# Interface mutations in a minibinder designed against a bacterial ADP-ribose pyrophosphatase

Target, a bacterial ADP-ribose pyrophosphatase: MTQVLYGPGLGKQGNLRLGCSAIIFDKKREKVLLTQRADNGRWCLPGGGMDAGESVTQACEREVWEETGLRVRVTRLIGVYSNPDQLVIYPDGNKAFFVVLSFEAEIVSGELGLSNETIAFGYFSLAEMESMPMHGQHKQRVEDALLEGRALIK

Starting minibinder, 68 residues: NEEIEEEKEIVEYQIQGITLQLRQLYAELDDPEQAGASARQIPKAIKVYYELLEKLKELEEKEKKEQQ

In silico complex, binder last:
């Protein structure tokens, strides 16, 4: 299963990767779309690694489409997240250190559905997230999306 | 063993997740804008729910055999 580990300087063990996440609110702007990972059963924001040759917004929009079937448009940067103490370990044993760009995005078209990488989906409030098995620091990214002001640099 | 326990934990999270999804889908049937899409998703989610229950049962049987 995919694991997110924390410890002093653990990020040094990972290959440096750029990633993205998308915060997609419901119509009332009270809840955020999450997907449940098939490999570890944890809830996460749609998103993933950036491929060479695409912009960060292209990566975000592509990952949302691949995971959910939704076509979205990125509307703002919420923050950039890099934590030297964080390490991602995949089921095949590969290790990654991510710098993540978290974006707000809005749905343009498509119908929400599952990919082979997700088992479930739904819209959840921050309060509901308190009792859910969350992936990494994804709940914090939602909290940050509700802040006013400039994009965060973490 | 620890591998079976980890697999059971993952399946238990997945059962909880699909249950949350089903609750939301059923609630959305009362909203005309969402009802169509939600109605299409409910049978798929129910199928996943029962598949996960069967998987959990299989892991519990495997765990019992390994303790013998």
């Amino acid at each position: 299963m995919t694991q997110v580990l924390y410890g002093p300087g653990l990020g040094k063990q990972g290959n440096l990767r750029l990633g993205c996440s998308a915060i997609i609110f419901d119509k009332k702007r009270e809840k955020v779309l999450l997907t449940q990972r098939a490999d570890n059963g944890r809830w996460c924001l749609p998103g993933g690694g950036m491929d060479a040759g695409e912009s960060v917004t292209q990566a975000c929009e592509r990952e949302v489409w691949e995971e959910t079937g939704l076509r979205v448009r990125v509307t703002r940067l919420i923050g950039v997240y890099s934590n030297p103490d964080q390490l991602v370990i995949y089921p095949d044993g590969n290790k990654a250190f991510f710098v993540v760009l978290s974006f707000e995005a809005e749905i343009v078209s498509g119908e929400l559905g599952l990919s082979n990488e997700t088992i479930a989906f739904g819209y959840f409030s921050l309060a509901e997230m308190e009792s859910m098995p969350m992936h990494g620091q994804h709940k914090q990214r939602v909290e940050d999306a509700l802040l006013e002001g400039r994009a965060l640099i973490k | 063993n620890e591998e079976i326990e980890e697999e059971k934990e993952i399946v238990e999270y997945q059962i909880q997740g699909i249950t949350l999804q089903l609750r939301q889908l059923y609630a959305e049937l009362d909203d005309p804008e969402q009802a169509g899409a939600s109605a299409r998703q409910i049978p798929k989610a129910i199928k996943v729910y029962y598949e996960l229950l069967e998987k959990l049962k299989e892991l519990e049987e495997k765990e019992k055999k390994e303790q013998q």

The site on the target comprises strand residues, including Gln36 and the stretch from Ile119 to Phe124, and loop residues, including Lys27, Ala38 to Asn40 and Glu111 to Leu114. The binder meets it with two helices and the loop between them. All structures and outcomes are model predictions, and experiments might show otherwise. Each variant is a mutation of the best binder so far, termed the parent sequence.

## 1. Gln21Phe

In brief, Gln21Phe is predicted to be far worse than the parent sequence. Gln21, in the binder's first helix, rests against target Ala120 and Phe121 and hydrogen-bonds to the Phe121 backbone. The variant cannot be placed reliably on the target, perhaps because a rigid ring does not fit where a slender chain lay.

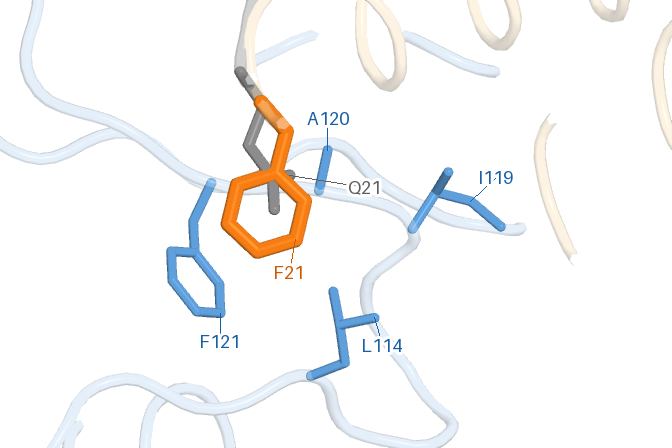
Gln21Phe beside target Ala120 and Phe121, with the old side chain gray, the new one orange and target residues blue. These views use one predicted model apiece and draw its polar contacts as dashes; some don't hold up in repeat predictions, and the text doesn't count them.

## 2. Ile10Tyr

Ile10Tyr greatly destabilizes the modelled complex. Ile10, early in the first helix, touches target Met1 and Asn40, whereas the tyrosine variant has no dependable binding orientation. The longer, hydroxyl-bearing ring may crowd these loop residues.

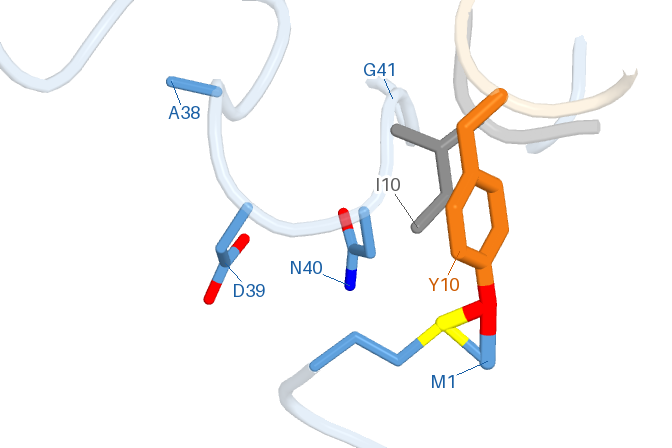
Ile10Tyr near target Met1 and Asn40.

## 3. Gln14Trp

The Gln14Trp variant is expected to bind far more weakly than the parent sequence. Gln14, in the first helix, hydrogen-bonds to the backbone of target Ala38 and lies against target Ile119. Tryptophan replaces that amide with a bulky ring system unlikely to reproduce the bond, and no credible complex emerges.

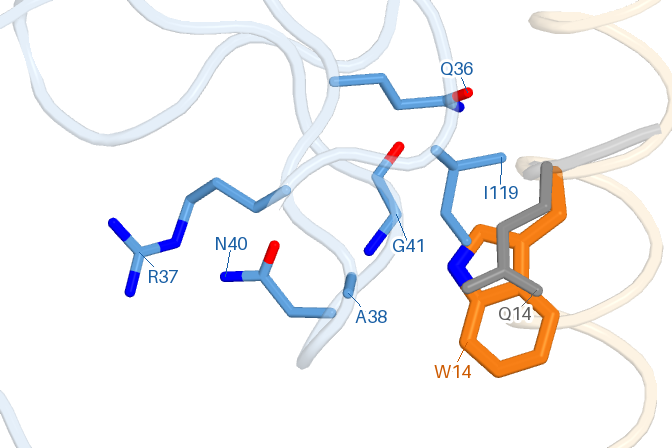
Gln14Trp near target Ala38 and Ile119.

## 4. Ile10Trp

The prediction for Ile10Trp is, in short, much worse. Nothing well defined replaces the isoleucine's contacts with target Met1 and Asn40, since the binder's placement becomes uncertain. Together with the tyrosine result, this suggests too little room for a large aromatic group.

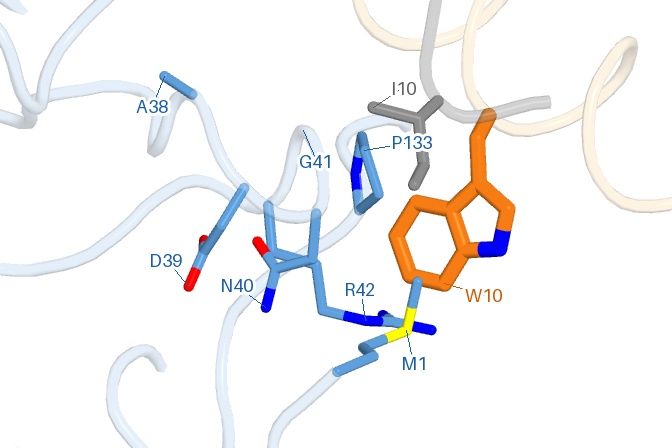
Ile10Trp near target Met1, Asn40 and Pro133.

## 5. Gln14Leu

Gln14Leu sharply lowers the computed stability of the complex, leaving no reliable bound arrangement. Leucine is close to glutamine in size and could in principle cover target Ile119, but its side chain cannot hydrogen-bond to the target's Ala38 backbone. Polarity therefore appears to matter here, beyond bulk.

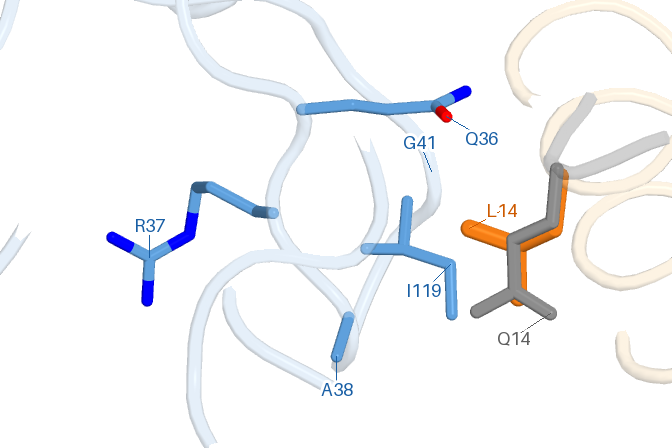
Gln14Leu near target Ala38 and Ile119.

## 6. Gln41Met

The Gln41Met variant is a far poorer predicted binder than the parent sequence. Gln41, in the second helix, hydrogen-bonds to the backbone of target Leu112 and leans on target Phe121. Methionine has similar reach, yet the variant finds no settled position, which suggests that this loop edge prefers a polar tip.

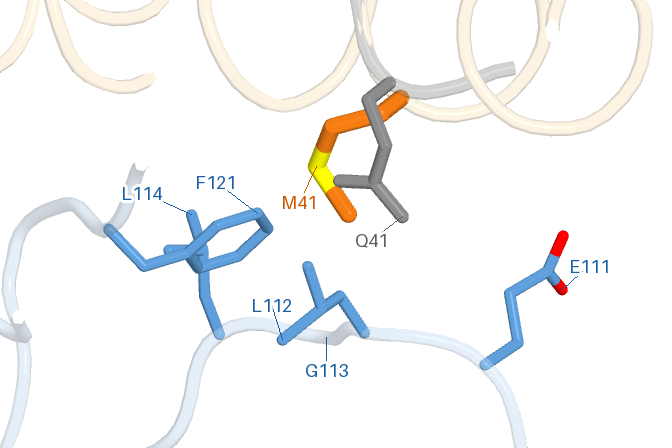
Gln41Met near target Leu112 and Phe121.

## 7. Ser38Ala

In a word, the prediction for Ser38Ala is better, and the mutation joins the parent sequence. Position 38, in the binder's second helix, has no persistent contact with the target as either residue, so contacts do not explain the gain. Alanine favors helices more than serine does and may steady the binder's own fold.

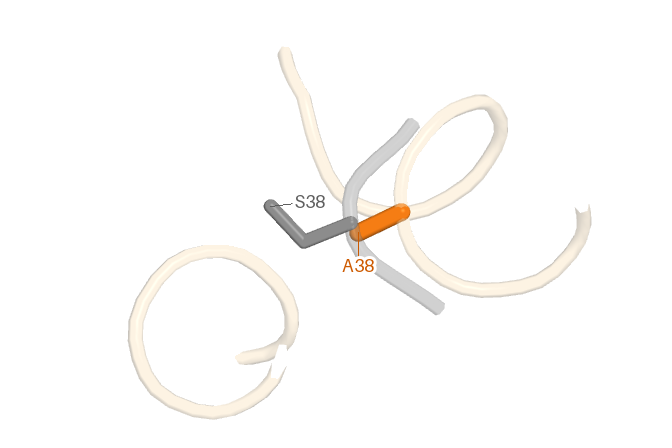
Ser38Ala, with no target residue close enough to be drawn.

## 8. Gln14Ile

Gln14Ile is predicted to destabilize the complex severely, and the binder's orientation is unresolved. Like leucine, isoleucine offers target Ile119 a nonpolar surface but leaves the target's Ala38 backbone without its partner. Loss of the amide is the common feature of the substitutions here, and so the likeliest cause.

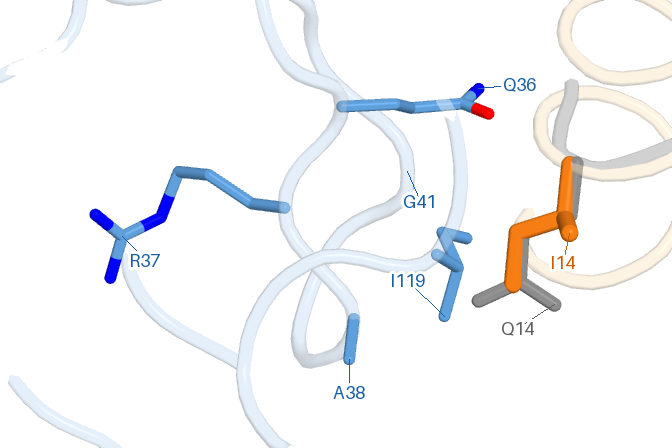
Gln14Ile near target Ala38 and Ile119.

## 9. Gln24Phe

The Gln24Phe variant is computed to bind much less well than the parent sequence. Gln24, in the first helix, touches target Gly122 and hydrogen-bonds to the backbone of target Tyr123. Phenylalanine spreads over target Phe121, Gly122 and Tyr123, while binder Ile18 and Leu52 gain contact with target Ile119. The added packing apparently cannot repay the lost hydrogen bond, plausibly because covering an unpaired backbone group is costly.

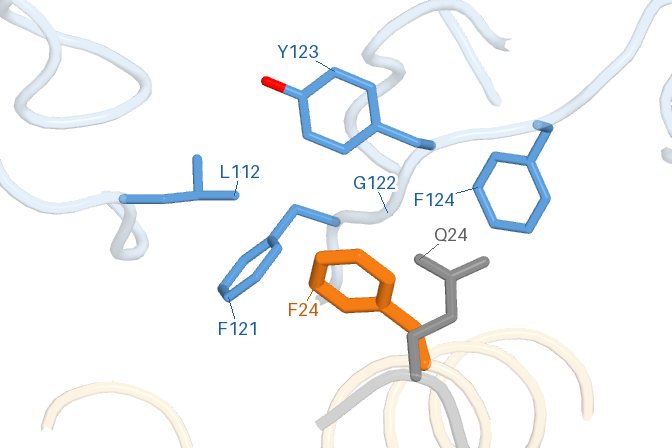
Gln24Phe near target Phe121, Gly122 and Tyr123.

## 10. Arg40Lys

The computed verdict on Arg40Lys is worse. Arg40, in the binder's second helix, forms a salt bridge with target Glu111. Lysine keeps the charge but holds no steady contact, and binder Ala37 also loses touch with Glu111. Arginine's longer reach and flat guanidinium group, well suited to a carboxylate, probably account for the difference.

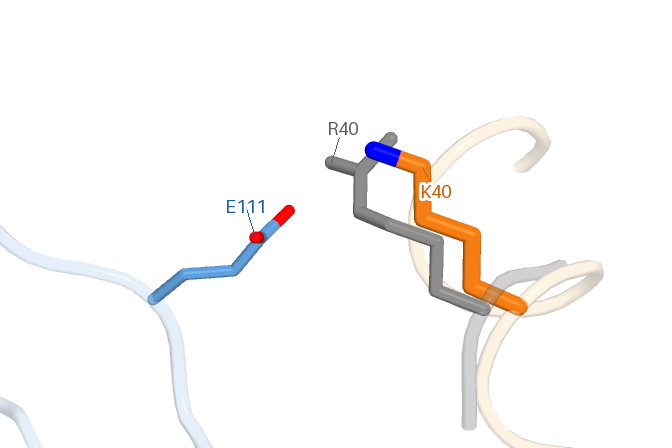
Arg40Lys near target Glu111.

## 11. Gln41Asn

Gln41Asn destabilizes the predicted complex. In the current parent sequence, binder Gln41 touches target Phe121 without a steady bond to target Leu112. The shorter asparagine keeps that contact and hydrogen-bonds to the Leu112 backbone, and binder Gln24 gains contact with target Phe124. These apparent gains leave the decline unexplained.

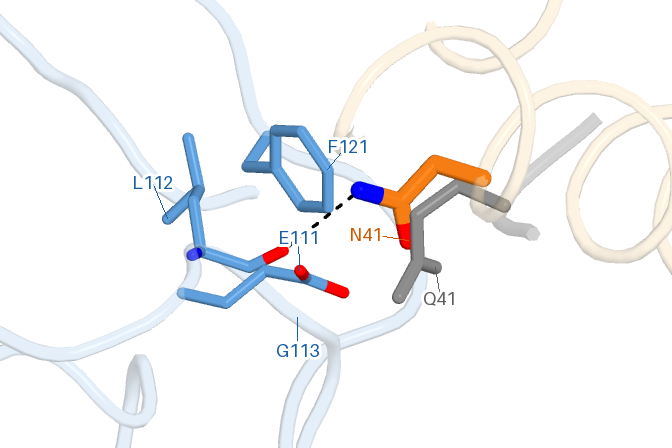
Gln41Asn near target Leu112 and Phe121.

## 12. Arg40His

The Arg40His variant is expected to be a far weaker binder than the parent sequence. The salt bridge to target Glu111 gives way to a glancing contact. Histidine is shorter and mostly uncharged at neutral pH, so it presumably supplies neither the reach nor the charge of arginine.

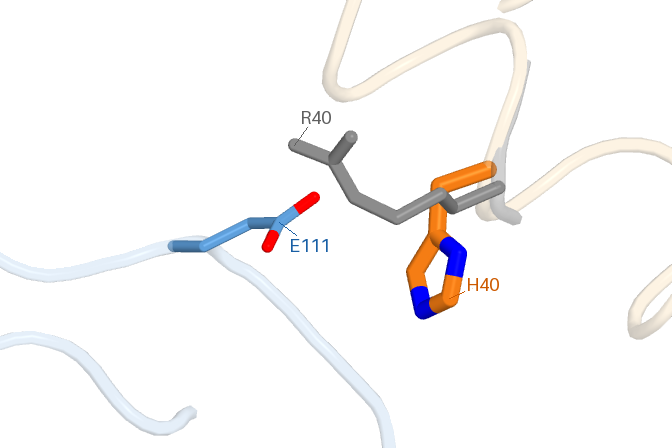
Arg40His near target Glu111.

## 13. Gly17Tyr

Summed up, Gly17Tyr is predicted to be far worse. Gly17, in the first helix, only grazes target Gln36, Trp43 and Ala120, which might suggest a gap to fill. With tyrosine, however, no trustworthy complex forms. The absence of a side chain may be what lets the helix approach the target's strands.

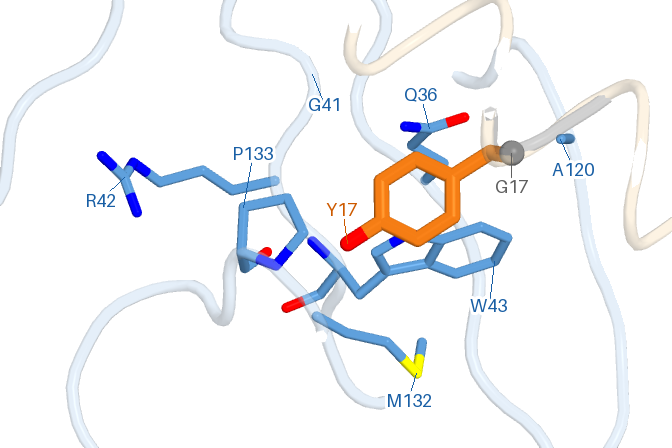
Gly17Tyr, laid onto the earlier design's pose, near target Gln36, Trp43 and Ala120.

## 14. Val48Leu

Val48Leu stabilizes the modelled complex and is carried forward. Both residues contact target Ile119 from the second helix, so the partner is unchanged. Leucine's extra carbon may fit more snugly against this nonpolar side chain, and it also suits a helix better than β-branched valine.

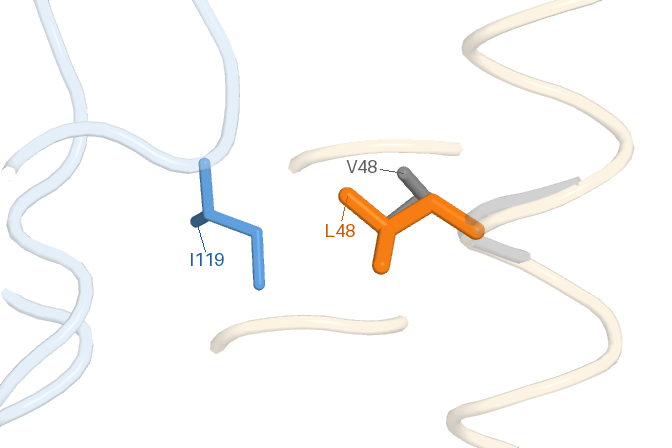
Val48Leu beside target Ile119.

## 15. Leu20Lys

The Leu20Lys variant has far lower predicted affinity than the parent sequence. Leu20, in the first helix, lies against the ring of target Phe124, whereas the lysine variant cannot be positioned with confidence. A charged group is probably costly to bury against this nonpolar surface.

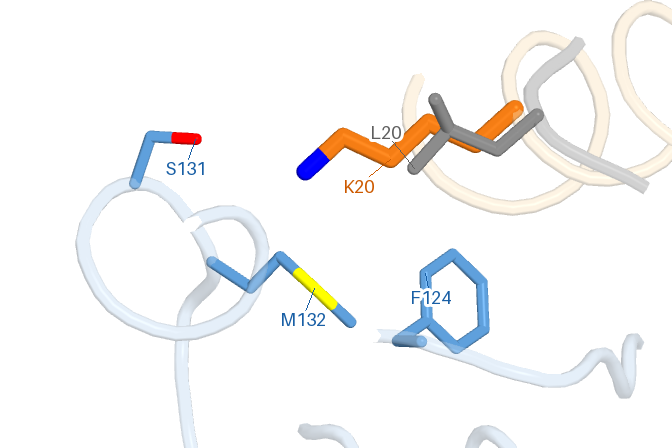
Leu20Lys near target Phe124 and Met132.

## 16. Ile18His

Put simply, Ile18His is much worse in the prediction. Ile18, in the first helix, makes only light contact with target Gln36, Ile119 and Ala120, yet histidine leaves the binding mode undefined. Such slight contacts hardly explain the loss, although a polar ring may disrupt nonpolar packing near target Ile119 or within the binder.

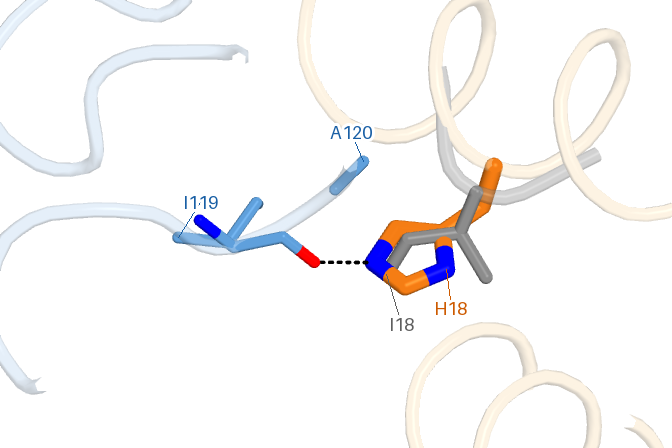
Ile18His near target Ile119 and Ala120.

## 17. Gln21Met

Gln21Met raises the computed stability of the complex and enters the parent sequence. Methionine retains the contacts with target Ala120 and Phe121 but gives up the hydrogen bond to the Phe121 backbone. Binder Gln41 also loses a bond to the target's Leu112 backbone, present again in the preceding parent sequence. Unlike phenylalanine, methionine preserves glutamine's flexible shape, and its nonpolar surface seems to outweigh these losses.

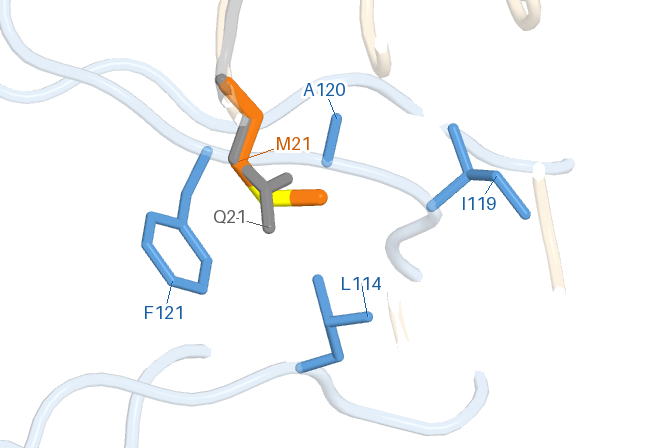
Gln21Met beside target Ala120 and Phe121.

## 18. Gln41Arg

The Gln41Arg variant is a weaker predicted binder than the parent sequence. Arginine gains a salt bridge with target Glu111 and a hydrogen bond to the target's Leu112 backbone, but both it and binder Leu25 lose contact with target Phe121. That packing may be worth more than the new polar links, especially as binder Arg40 already pairs with Glu111 in the parent sequence.

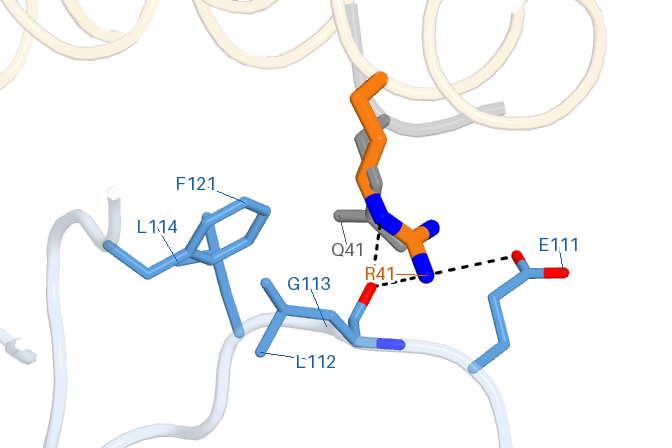
Gln41Arg near target Glu111, Leu112 and Phe121.

## 19. Met21Ile

In sum, Met21Ile is predicted to be far worse. Methionine's contacts with target Ala120 and Phe121 give way to an unresolved complex. Isoleucine is also nonpolar, but branches next to the backbone. Since glutamine and methionine are accommodated while phenylalanine and isoleucine are not, the space probably calls for an unbranched, flexible chain.

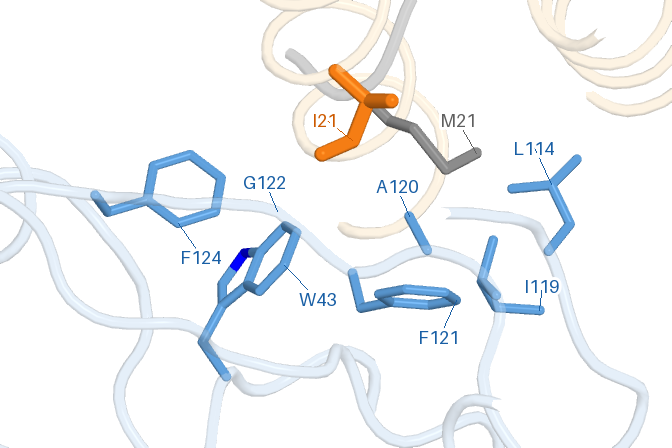
Met21Ile near target Ala120, Phe121 and Trp43.

## The resulting design and the target's preferences

The best design is Gln21Met/Ser38Ala/Val48Leu, which has a confidently modelled interface and is predicted to bind far better than the starting minibinder.

Final sequence: NEEIEEEKEIVEYQIQGITLMLRQLYAELDDPEQAGAAARQIPKAIKLYYELLEKLKELEEKEKKEQQ

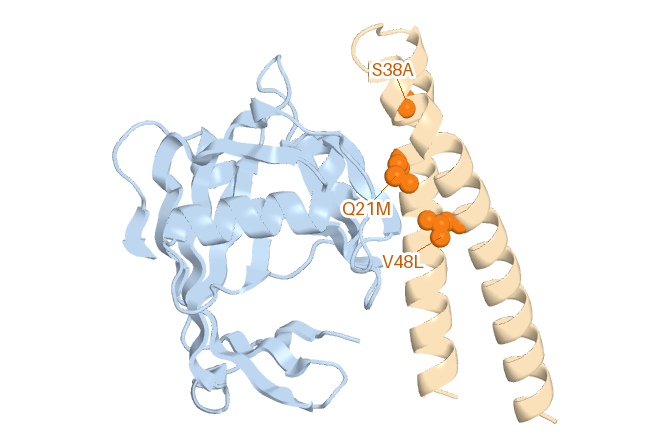
The final complex, with the target pale blue, the binder pale orange and the side chains that differ from the start as orange spheres.

The predictions favor nonpolar cover for the target's Ile119 to Phe124 stretch. Binder Ile18, Leu48 and Leu52 meet Ile119, a flexible Met21 lies over Ala120 and Phe121, Leu25 adds to the Phe121 contact, and Leu20 covers Phe124. Elsewhere in the binder, they favor a compact isoleucine at 10, glycine over tyrosine at 17, and helix-forming alanine at 38.

The favored polar residues are equally specific: glutamine at binder positions 14 and 24 for the backbones of target Ala38 and Tyr123, glutamine at 41 beside target Phe121, and arginine at 40 for target Glu111. The binder's Tyr13 backbone bond to target Gln36 and its Glu33 salt bridge with target Lys27 appear in both the starting and final models but are untested.

The predictions disfavor aromatic rings at binder positions 10, 14, 17, 21 and 24, histidine at 18, lysine at 20, branching at 21, a shorter residue at 40, and nonpolar replacements for the glutamines at 14, 24 and 41. On the whole, they favor modest changes that respect the existing shape of the interface over changes that simply add contacts.